# Shaping a minibinder against a YicC-like protein

The target is a YicC-like N-terminal domain-containing protein from Cytophagales.

Target sequence: MNERLPFTTDVNDFDYASGLLSLQGQQLFLQMEVKDGFTEAPKTDLQEITIQLHQLEKVVLKSNFFRVKLILYTNDLKVAKQVPGYQNNVIKLKIPKKQAINAKKLAAELQLGISEIQLRNAQRNRTNS

Starting binder sequence: NQTEAEREAQYASGVRRLKWAVDRFPEGSEKRKVAEILFAEFLELIEIAKAADDPDEATDLLEDIADELWAYMKSQVNQ

In silico complex, binder last:
């Protein structure tokens, strides 16, 4: 099934993580492993990380000649810490340029989902107490 | 947007990684000479990025250039 989008992210100077990203309902799934950046030998087992859309504040998509970058801003440092290569509350995913259309679609779906949750929470707060 | 310190750390990381890659080539080899030229050009690009009108955008592009140089050097060492 080709709903999954390939990505990499830098872990440190010499190691990177490589994986697949997919959005299902209100959950963003990352399946990834850390590799040596030079030999590409795996350093970890395959990790499966789930981020709930309510744990995201916003998503930014950047592109240049070489790459598309999907930048996830989490609302809690503990959420970002689950992902190798996190920086503060931010997760930066590098996506191959040939996947740019799929990256744009995913980013749009993420932003709509995040906005929908924020609206639902605002409505709930207005009707409570 | 990144702070100046965050951009500097990013430059330093690229320098460490690419310098390490250059050192993988045998001293005096033709491939090492090419890698050294590419490394020197990367150092010049850092200065250009620091002076850019939008240093965050320039630094983002430079990160991807470093990734391409890393991949190229890796392919040449393993050849």
């Amino acid at each position: 099934m080709n709903e999954r989008l390939p990505f990499t992210t830098d872990v440190n100077d010499f190691d990177y993580a490589s994986g697949l990203l997919s959005l299902q309902g209100q959950q963003l799934f990352l399946q990834m492993e850390v590799k040596d950046g030079f030999t590409e030998a795996p350093k970890t087992d395959l990790q499966e990380i789930t981020i709930q859309l309510h744990q995201l504040e916003k998503v930014v998509l950047k592109s240049n000649f070489f790459r598309v970058k999907l930048i996830l801003y989490t609302n809690d440092l503990k959420v970002a810490k689950q992902v190798p290569g996190y920086q503060n509350n931010v997760i930066k995913l590098k996506i191959p340029k040939k996947q740019a259309i799929n990256a744009k679609k995913l980013a749009a779906e993420l932003q709509l989902g995040i906005s929908e949750i924020q609206l639902r929470n605002a409505q709930r707060n207005r009707t409570n107490s | 947007n990144q702070t100046e310190a965050e951009r500097e750390a990013q430059y330093a990381s690229g320098v460490r990684r690419l310098k390490w890659a250059v050192d993988r080539f045998p001293e005096g080899s033709e491939k090492r000479k090419v890698a050294e030229i590419l490394f020197a050009e990367f150092l010049e690009l850092i200065e250009i990025a620091k002076a850019a009108d939008d240093p965050d955008e320039a630094t983002d592009l430079l990160e991807d250039i470093a990734d391409e140089l890393w991949a190229y050097m890796k392919s040449q060492v393993n050849q």

Every structure and every effect on binding here is a computer's prediction about the interface, not a measurement.

## The helices facing target Asp13, Phe38 and Lys69

What happens when the starting binder, our first template, takes the edits Arg16Lys, Arg17Asn and Asp64Asn?

Result: The mutant is predicted to destabilize the complex severely. In the template, both arginines of helix 1 meet target Asp13, while binder Asp64 on helix 3 forms a salt bridge with target Lys69. Losing complementary charges may be responsible, but the mutant cannot be placed reliably on the target, so its contacts are unknown.

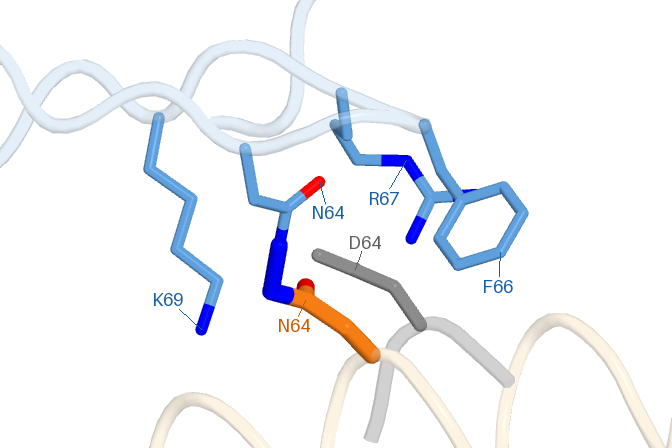
Binder Asp64Asn, with the old side chain gray, the new one orange, and target Asn64, Phe66, Arg67 and Lys69 blue. Dashes in these pictures mark polar contacts in a single prediction; a bond that most other predictions lack is treated as absent in the text.

How does the binder fare with Ala21Leu, Thr59Asp, Leu61Ile and Asn78Leu?

Result: These edits are predicted to stabilize the complex, and the mutant becomes the template. Binder Leu21 and Leu78 both settle against target Phe38, where their predecessors had no lasting contact, although binder Arg24 leaves that ring. Binder Ile61 only grazes target Asn64 and Phe66, and Asp59 has no steady partner. Better hydrophobic cover for Phe38 is a plausible cause, though no edit is tested alone.

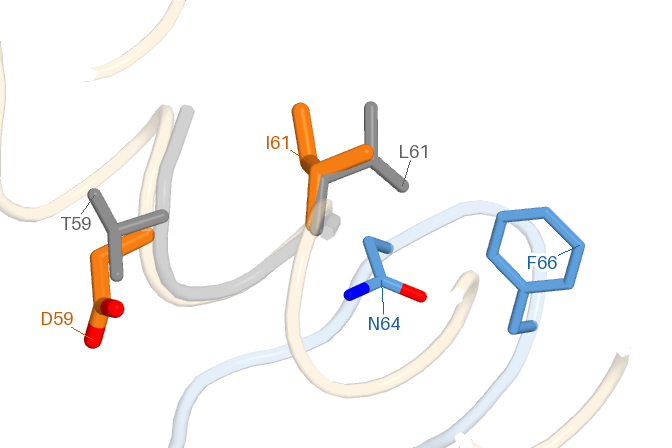
Binder Leu61Ile and Thr59Asp, with target Asn64 and Phe66.

What follows from Ser13Ala, Asp60His, Ile61Leu and Glu63Val?

Result: A large destabilization is predicted. Binder Val63 gives up the salt bridges that glutamate made with target Lys69, Lys92 and Lys94. Binder His60 hydrogen-bonds to target Lys62 but lacks the charge pairing with Lys69, and binder Ala13 loses the hydrogen bond to target Asp13. The restored packing of Leu61 apparently cannot make up for these polar losses.

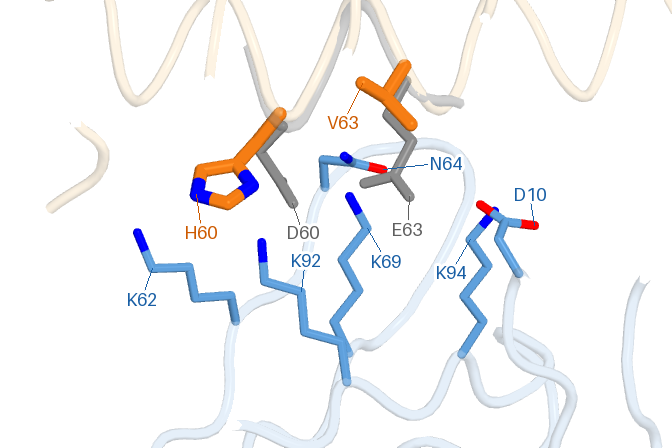
Binder Asp60His and Glu63Val, with target Lys62, Lys69, Lys92 and Lys94.

Where do Asn1Gln, Ser13Ala, Phe25Ile and Leu78Lys take the template?

Result: They are predicted to destabilize the complex greatly. Binder positions 1 and 13 lose their hydrogen bonds to target Tyr73 and Asp13, respectively, while position 25 stays out of steady contact. Binder Lys78 still lies against target Phe38 and bonds to its backbone, as binder Lys74 ceases to. The missing serine hydroxyl or a new charge beside the ring could each contribute.

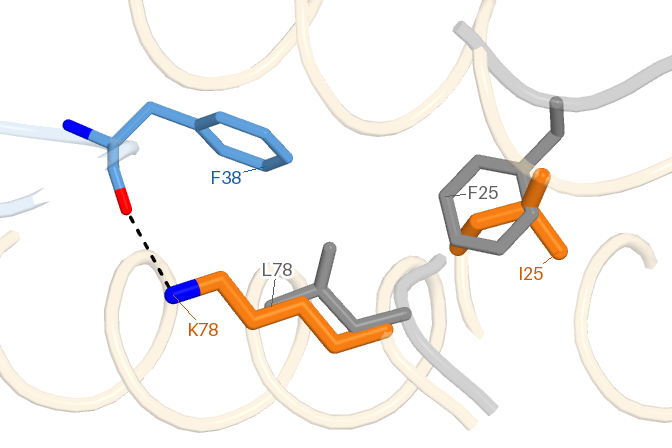
Binder Leu78Lys and Phe25Ile, with target Phe38.

## The rim and the contacts around target Phe14

What does Pro55Lys, in helix 3, do by itself?

Result: It is predicted to stabilize the complex and is carried into the template. Neither residue holds a contact with the target, and the backbone hydrogen bond between binder Asn1 and target Tyr73 disappears, so the contacts do not explain the gain. Replacing proline may alter how the helix begins.

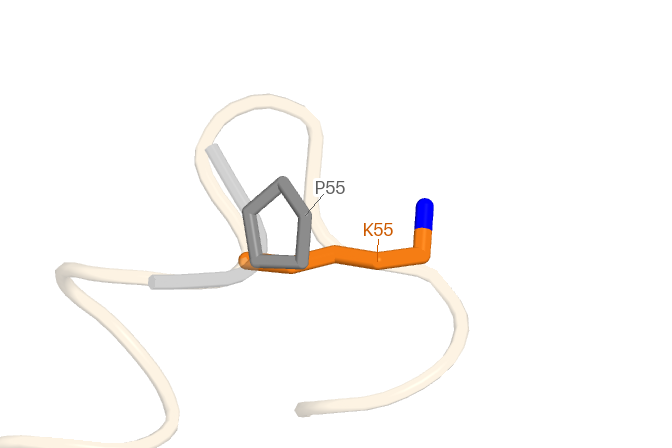
Binder Pro55Lys, with no target residue near enough to draw.

And Tyr11Arg, in helix 1?

Result: The predicted stability is about the same, so the template stays. Neither side chain engages the target. A hydrogen bond appears between binder Gln10 and target Lys92, without evident benefit.

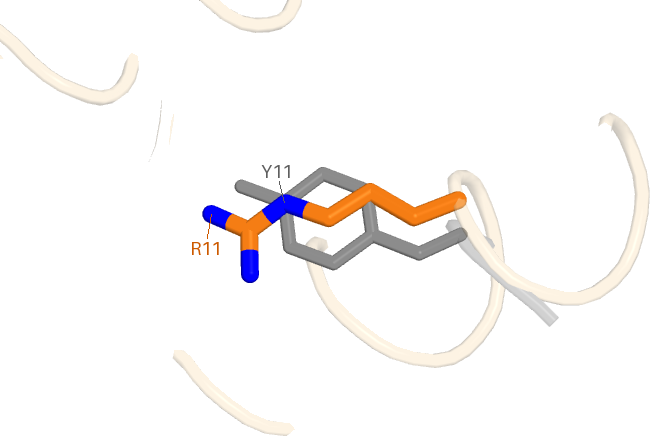
Binder Tyr11Arg, with no target residue within drawing range.

What should we expect of Gln10Glu, Arg17Lys, Asp67Met and Lys74Arg?

Result: The combination is predicted to destabilize the complex sharply. Binder Lys17 still touches target Asp13 but loses arginine's hydrogen bond to that backbone and its contact with target Phe14. Binder Met67 rests on target Arg67 and Lys94 without aspartate's salt bridges. These losses seem likelier causes than Arg74, which stays paired with target Glu40. Binder Glu10 has no partner, and binder Glu6 also lets go of target Asn88.

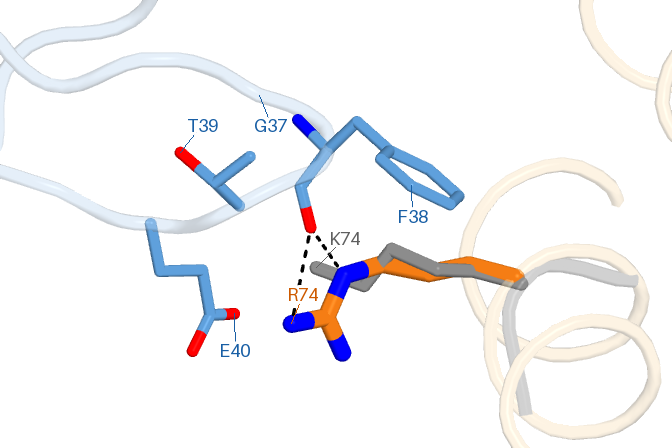
Binder Lys74Arg, with target Gly37, Phe38, Thr39 and Glu40.

How does Gln2Leu, in the binder's opening loop, affect things?

Result: It is predicted to leave stability essentially unchanged and is not kept. Glutamine only brushes target Gln87 and leucine finds no regular partner, so there seems little to lose here.

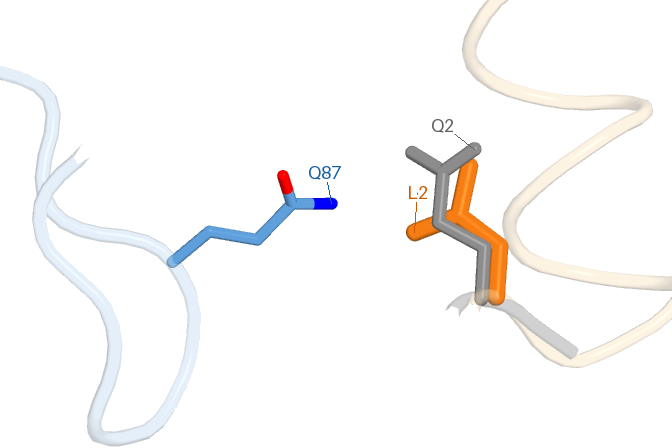
Binder Gln2Leu, with target Gln87.

What about Gln2Asn, Gln10Arg, Arg17His and Asp67Phe?

Result: This mutant is predicted to destabilize the complex severely, and its position on the target is too uncertain to assign contacts. The binder's two glutamines hardly touch the target in the template. Suspicion therefore falls on losing binder Arg17, which spans target Asp13 and Phe14, and binder Asp67, which pairs with target Arg67 and Lys94.

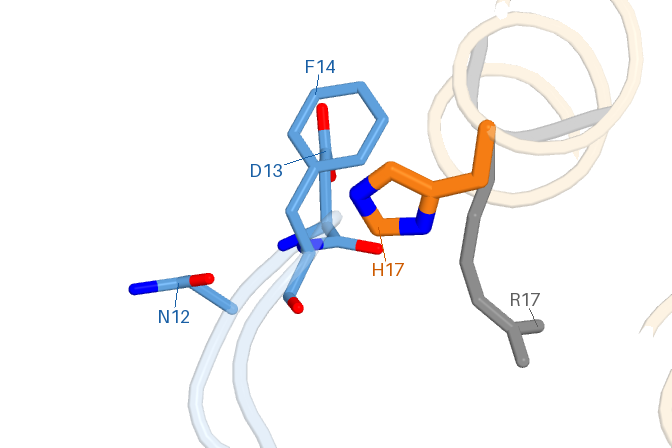
Binder Arg17His, with the mutant overlaid on the template's pose beside target Asn12, Asp13 and Phe14.

## The acidic face of helix 3

How do Asp60Ser, Ile61Val, Glu63Asp and Lys74Arg play out?

Result: Little change in stability is predicted, and the template stands. Binder Ser60 loses a salt bridge but hydrogen-bonds to target Lys69, while Val61 leans on target Asn64. Binder Asp63 no longer reaches target Lys92 yet still pairs with Lys69 and Lys94, and binder Arg74 keeps the bridge to target Glu40. Enough of the polar network seems to survive.

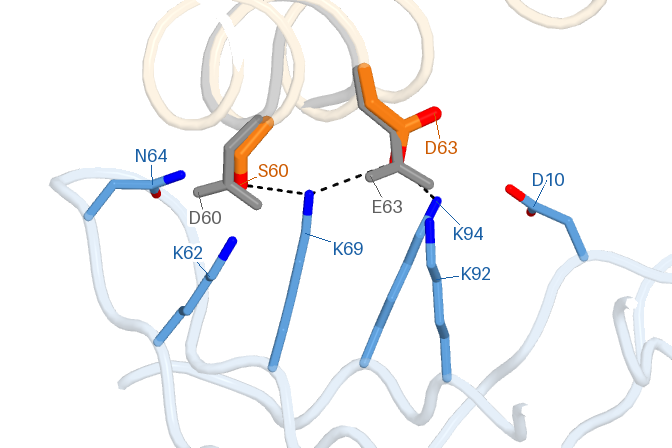
Binder Glu63Asp and Asp60Ser, with target Asn64, Lys69, Lys92 and Lys94.

What if the edits are Glu63Gln, Asp67Tyr and Val77Phe?

Result: They are predicted to destabilize the complex. Binder Gln63 falls out of steady contact, and Tyr67 lies against target Arg67 with no charge to offer. Binder Phe77 still meets target Phe38, while binder Arg17 loses its packing against target Asp13. Both removed acids sat near target Asp10, but their salt bridges probably outweighed that repulsion.

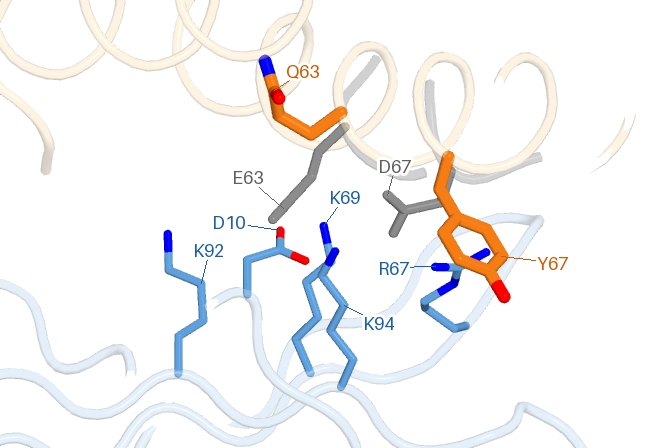
Binder Glu63Gln and Asp67Tyr, with target Asp10, Arg67, Lys69, Lys92 and Lys94.

What does one extra methylene do in Asp64Glu?

Result: This edit alone is predicted to destabilize the complex. Binder Glu64 keeps its hydrogen bond to target Asn64 and its salt bridge with target Arg67, but loses target Lys69. Nearby, binder Asp60 gives up hydrogen bonds to target Asn64 and Lys69 and picks up target Lys62. With charge unchanged, the likely lesson is that side-chain length matters here.

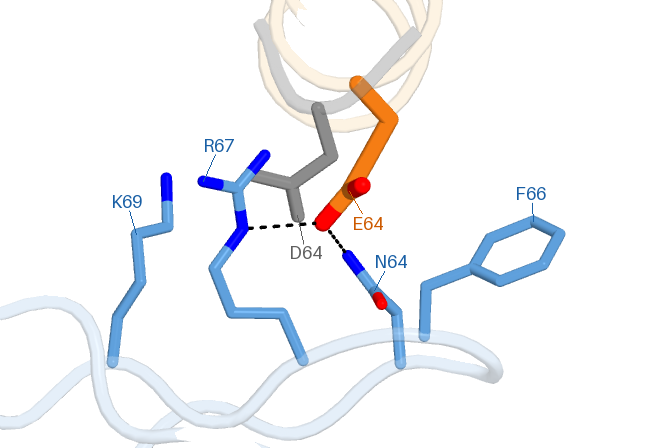
Binder Asp64Glu, with target Asn64, Phe66, Arg67 and Lys69.

## Helix 2 and the target's aromatic patches

What happens when Tyr11Arg returns alongside Phe39Leu and Glu41Leu in helix 2?

Result: The trio is predicted to stabilize the complex, and all three edits enter the template. None of these positions has a lasting target contact before or after, so contacts offer no explanation. Since Tyr11Arg alone made little difference, the helix 2 edits or the combination may act through the binder's own fold.

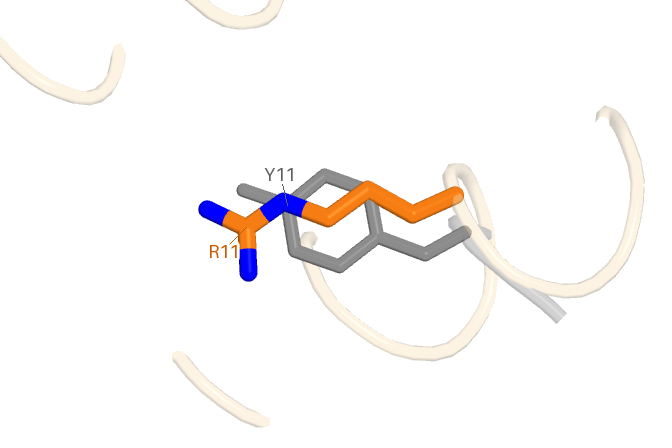
Binder Tyr11Arg in this mutant, with no target residue close enough to show.

How does the complex respond to Lys74Trp in helix 3?

Result: The single edit is predicted to destabilize it greatly. Tryptophan still meets target Phe38, but lysine's salt bridge with target Glu40 and hydrogen bond to the Gly37 backbone vanish. Binder Leu21 and Val77 also come off Phe38, and binder Trp70 loses its bond to Gly37. As arginine was tolerated in one mutant, this site appears to suit a flexible, positive side chain.

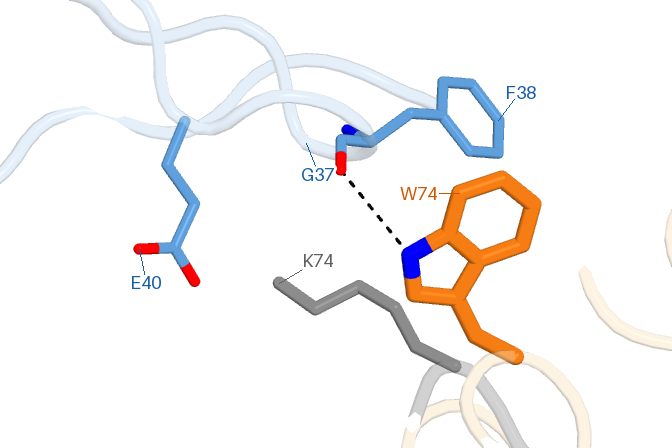
Binder Lys74Trp, with target Gly37, Phe38 and Glu40.

What comes of reversing a charge with Glu68Arg?

Result: The complex is predicted to be about as stable as before, and the edit is not retained. Binder Arg68 loses the salt bridge with target Arg67 but still lies against target Phe66, while binder Asp67 now packs against Arg67. This particular salt bridge seems dispensable.

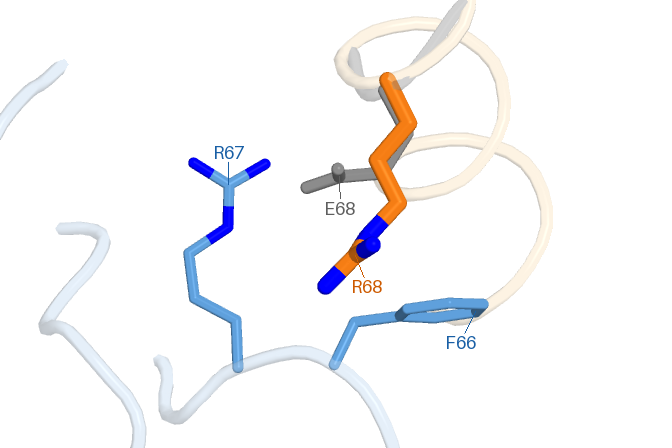
Binder Glu68Arg, with target Phe66 and Arg67.

What do Trp20Phe, Phe25Leu, Leu39Phe and Leu41Glu do together?

Result: Destabilization of the complex is predicted. Binder Phe20 touches target Phe14 and Phe38 as tryptophan did, and the other edited positions have no steady partners. Binder Trp70 loses its hydrogen bond to target Gly37. The smaller ring may matter, but the mutant also undoes the helix 2 edits, so the causes cannot be separated.

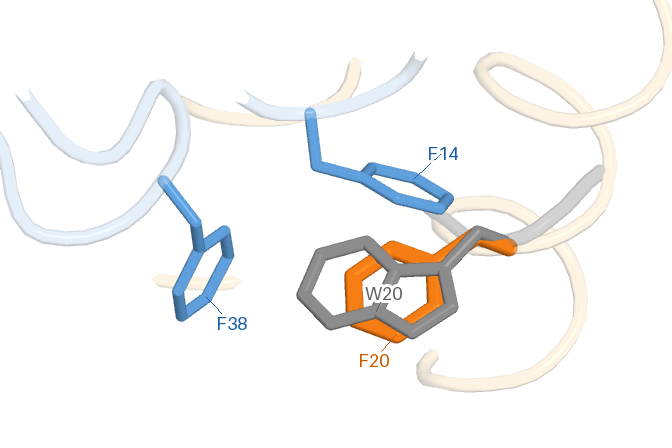
Binder Trp20Phe, with target Phe14 and Phe38.

## The networks around target Asp13 and Asn64

Where do Arg17Gln, Leu21Phe, Asp60Tyr and Asp64Asn lead?

Result: They are predicted to destabilize the complex heavily. Binder Tyr60 packs along target Lys62, Asn64 and Lys69 without a salt bridge, and the binder's new Asn64 only skims the target. Binder Gln17 loses target Phe14, although Phe21 keeps target Phe38. Binder Glu63 also loses its bridge to target Lys92, and Ile65 leaves target Phe66, suggesting that removing the acids loosens their neighbours.

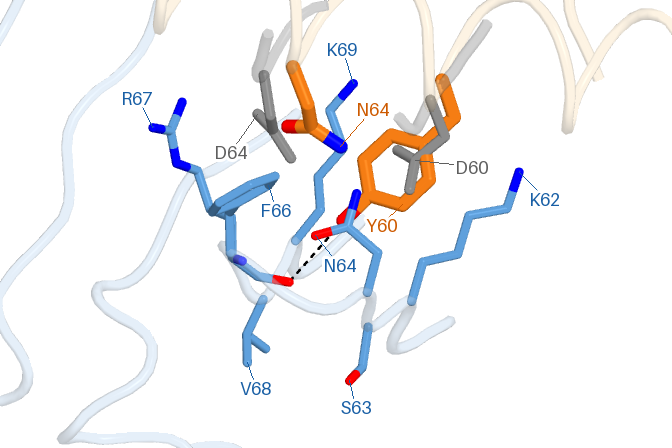
Binder Asp60Tyr and Asp64Asn, with the target stretch from Lys62 to Lys69.

What is the effect of Asn1Ser, Arg16Leu and Asp64Glu?

Result: The mutant is predicted to destabilize the complex strongly. Binder Glu64 again misses target Lys69 and unsettles binder Asp60, and now also lacks the hydrogen bond to target Asn64. Binder Leu16 trades the salt bridge with target Asp13 for packing, binder Arg17 loses its bond to that backbone, and Ser1 has no partner. The drop exceeds that of Asp64Glu alone, hinting that the Asp13 contacts matter too.

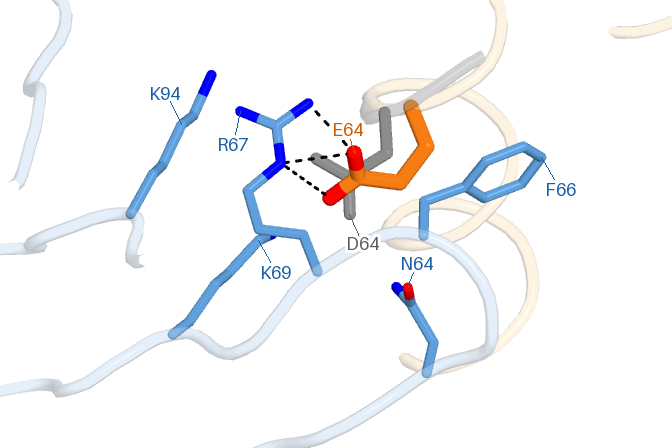
Binder Asp64Glu, with target Asn64, Phe66, Arg67, Lys69 and Lys94.

## The whole interface

The best design carries Tyr11Arg, Ala21Leu, Phe39Leu, Glu41Leu, Pro55Lys, Thr59Asp, Leu61Ile and Asn78Leu. It is predicted to form a far more stable complex than the starting binder, with a confidently modelled interface.

Final sequence: NQTEAEREAQRASGVRRLKWLVDRFPEGSEKRKVAEILLALFLELIEIAKAADDKDEADDILEDIADELWAYMKSQVLQ

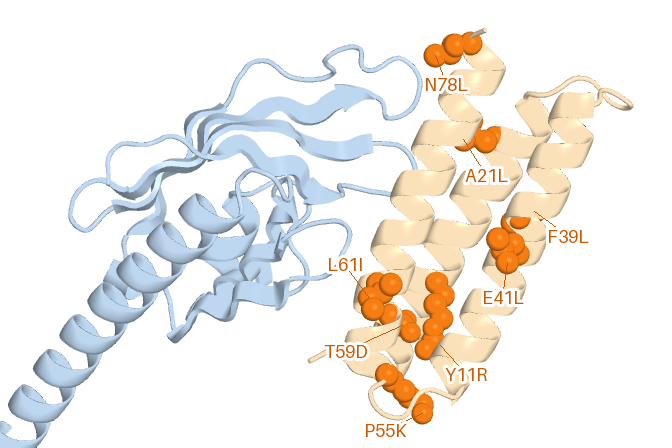
The final complex, with the target pale blue, the binder pale orange and side chains that differ from the start as orange spheres.

The predictions favor acidic binder residues facing target Arg67, Lys69 and Lys94. The clearest case is aspartate at 64, while support for acids at 63 and 67 comes from combined edits. Position 60 accepts serine in one combination, and 68 tolerates a reversed charge.

Around target Phe38, they favor a hydrophobic cradle of binder Trp20, Leu21, Trp70, Val77 and Leu78, with a flexible positive residue at 74 reaching target Glu40. At target Asp13 and Phe14, they favor keeping binder Ser13, Arg16 and Arg17, although none is edited alone. Positions outside the interface can help as well.

The predictions argue against lengthening binder Asp64, placing a bulky ring at 74, and trading the salt bridges of 16, 63 or 67 for hydrophobic side chains.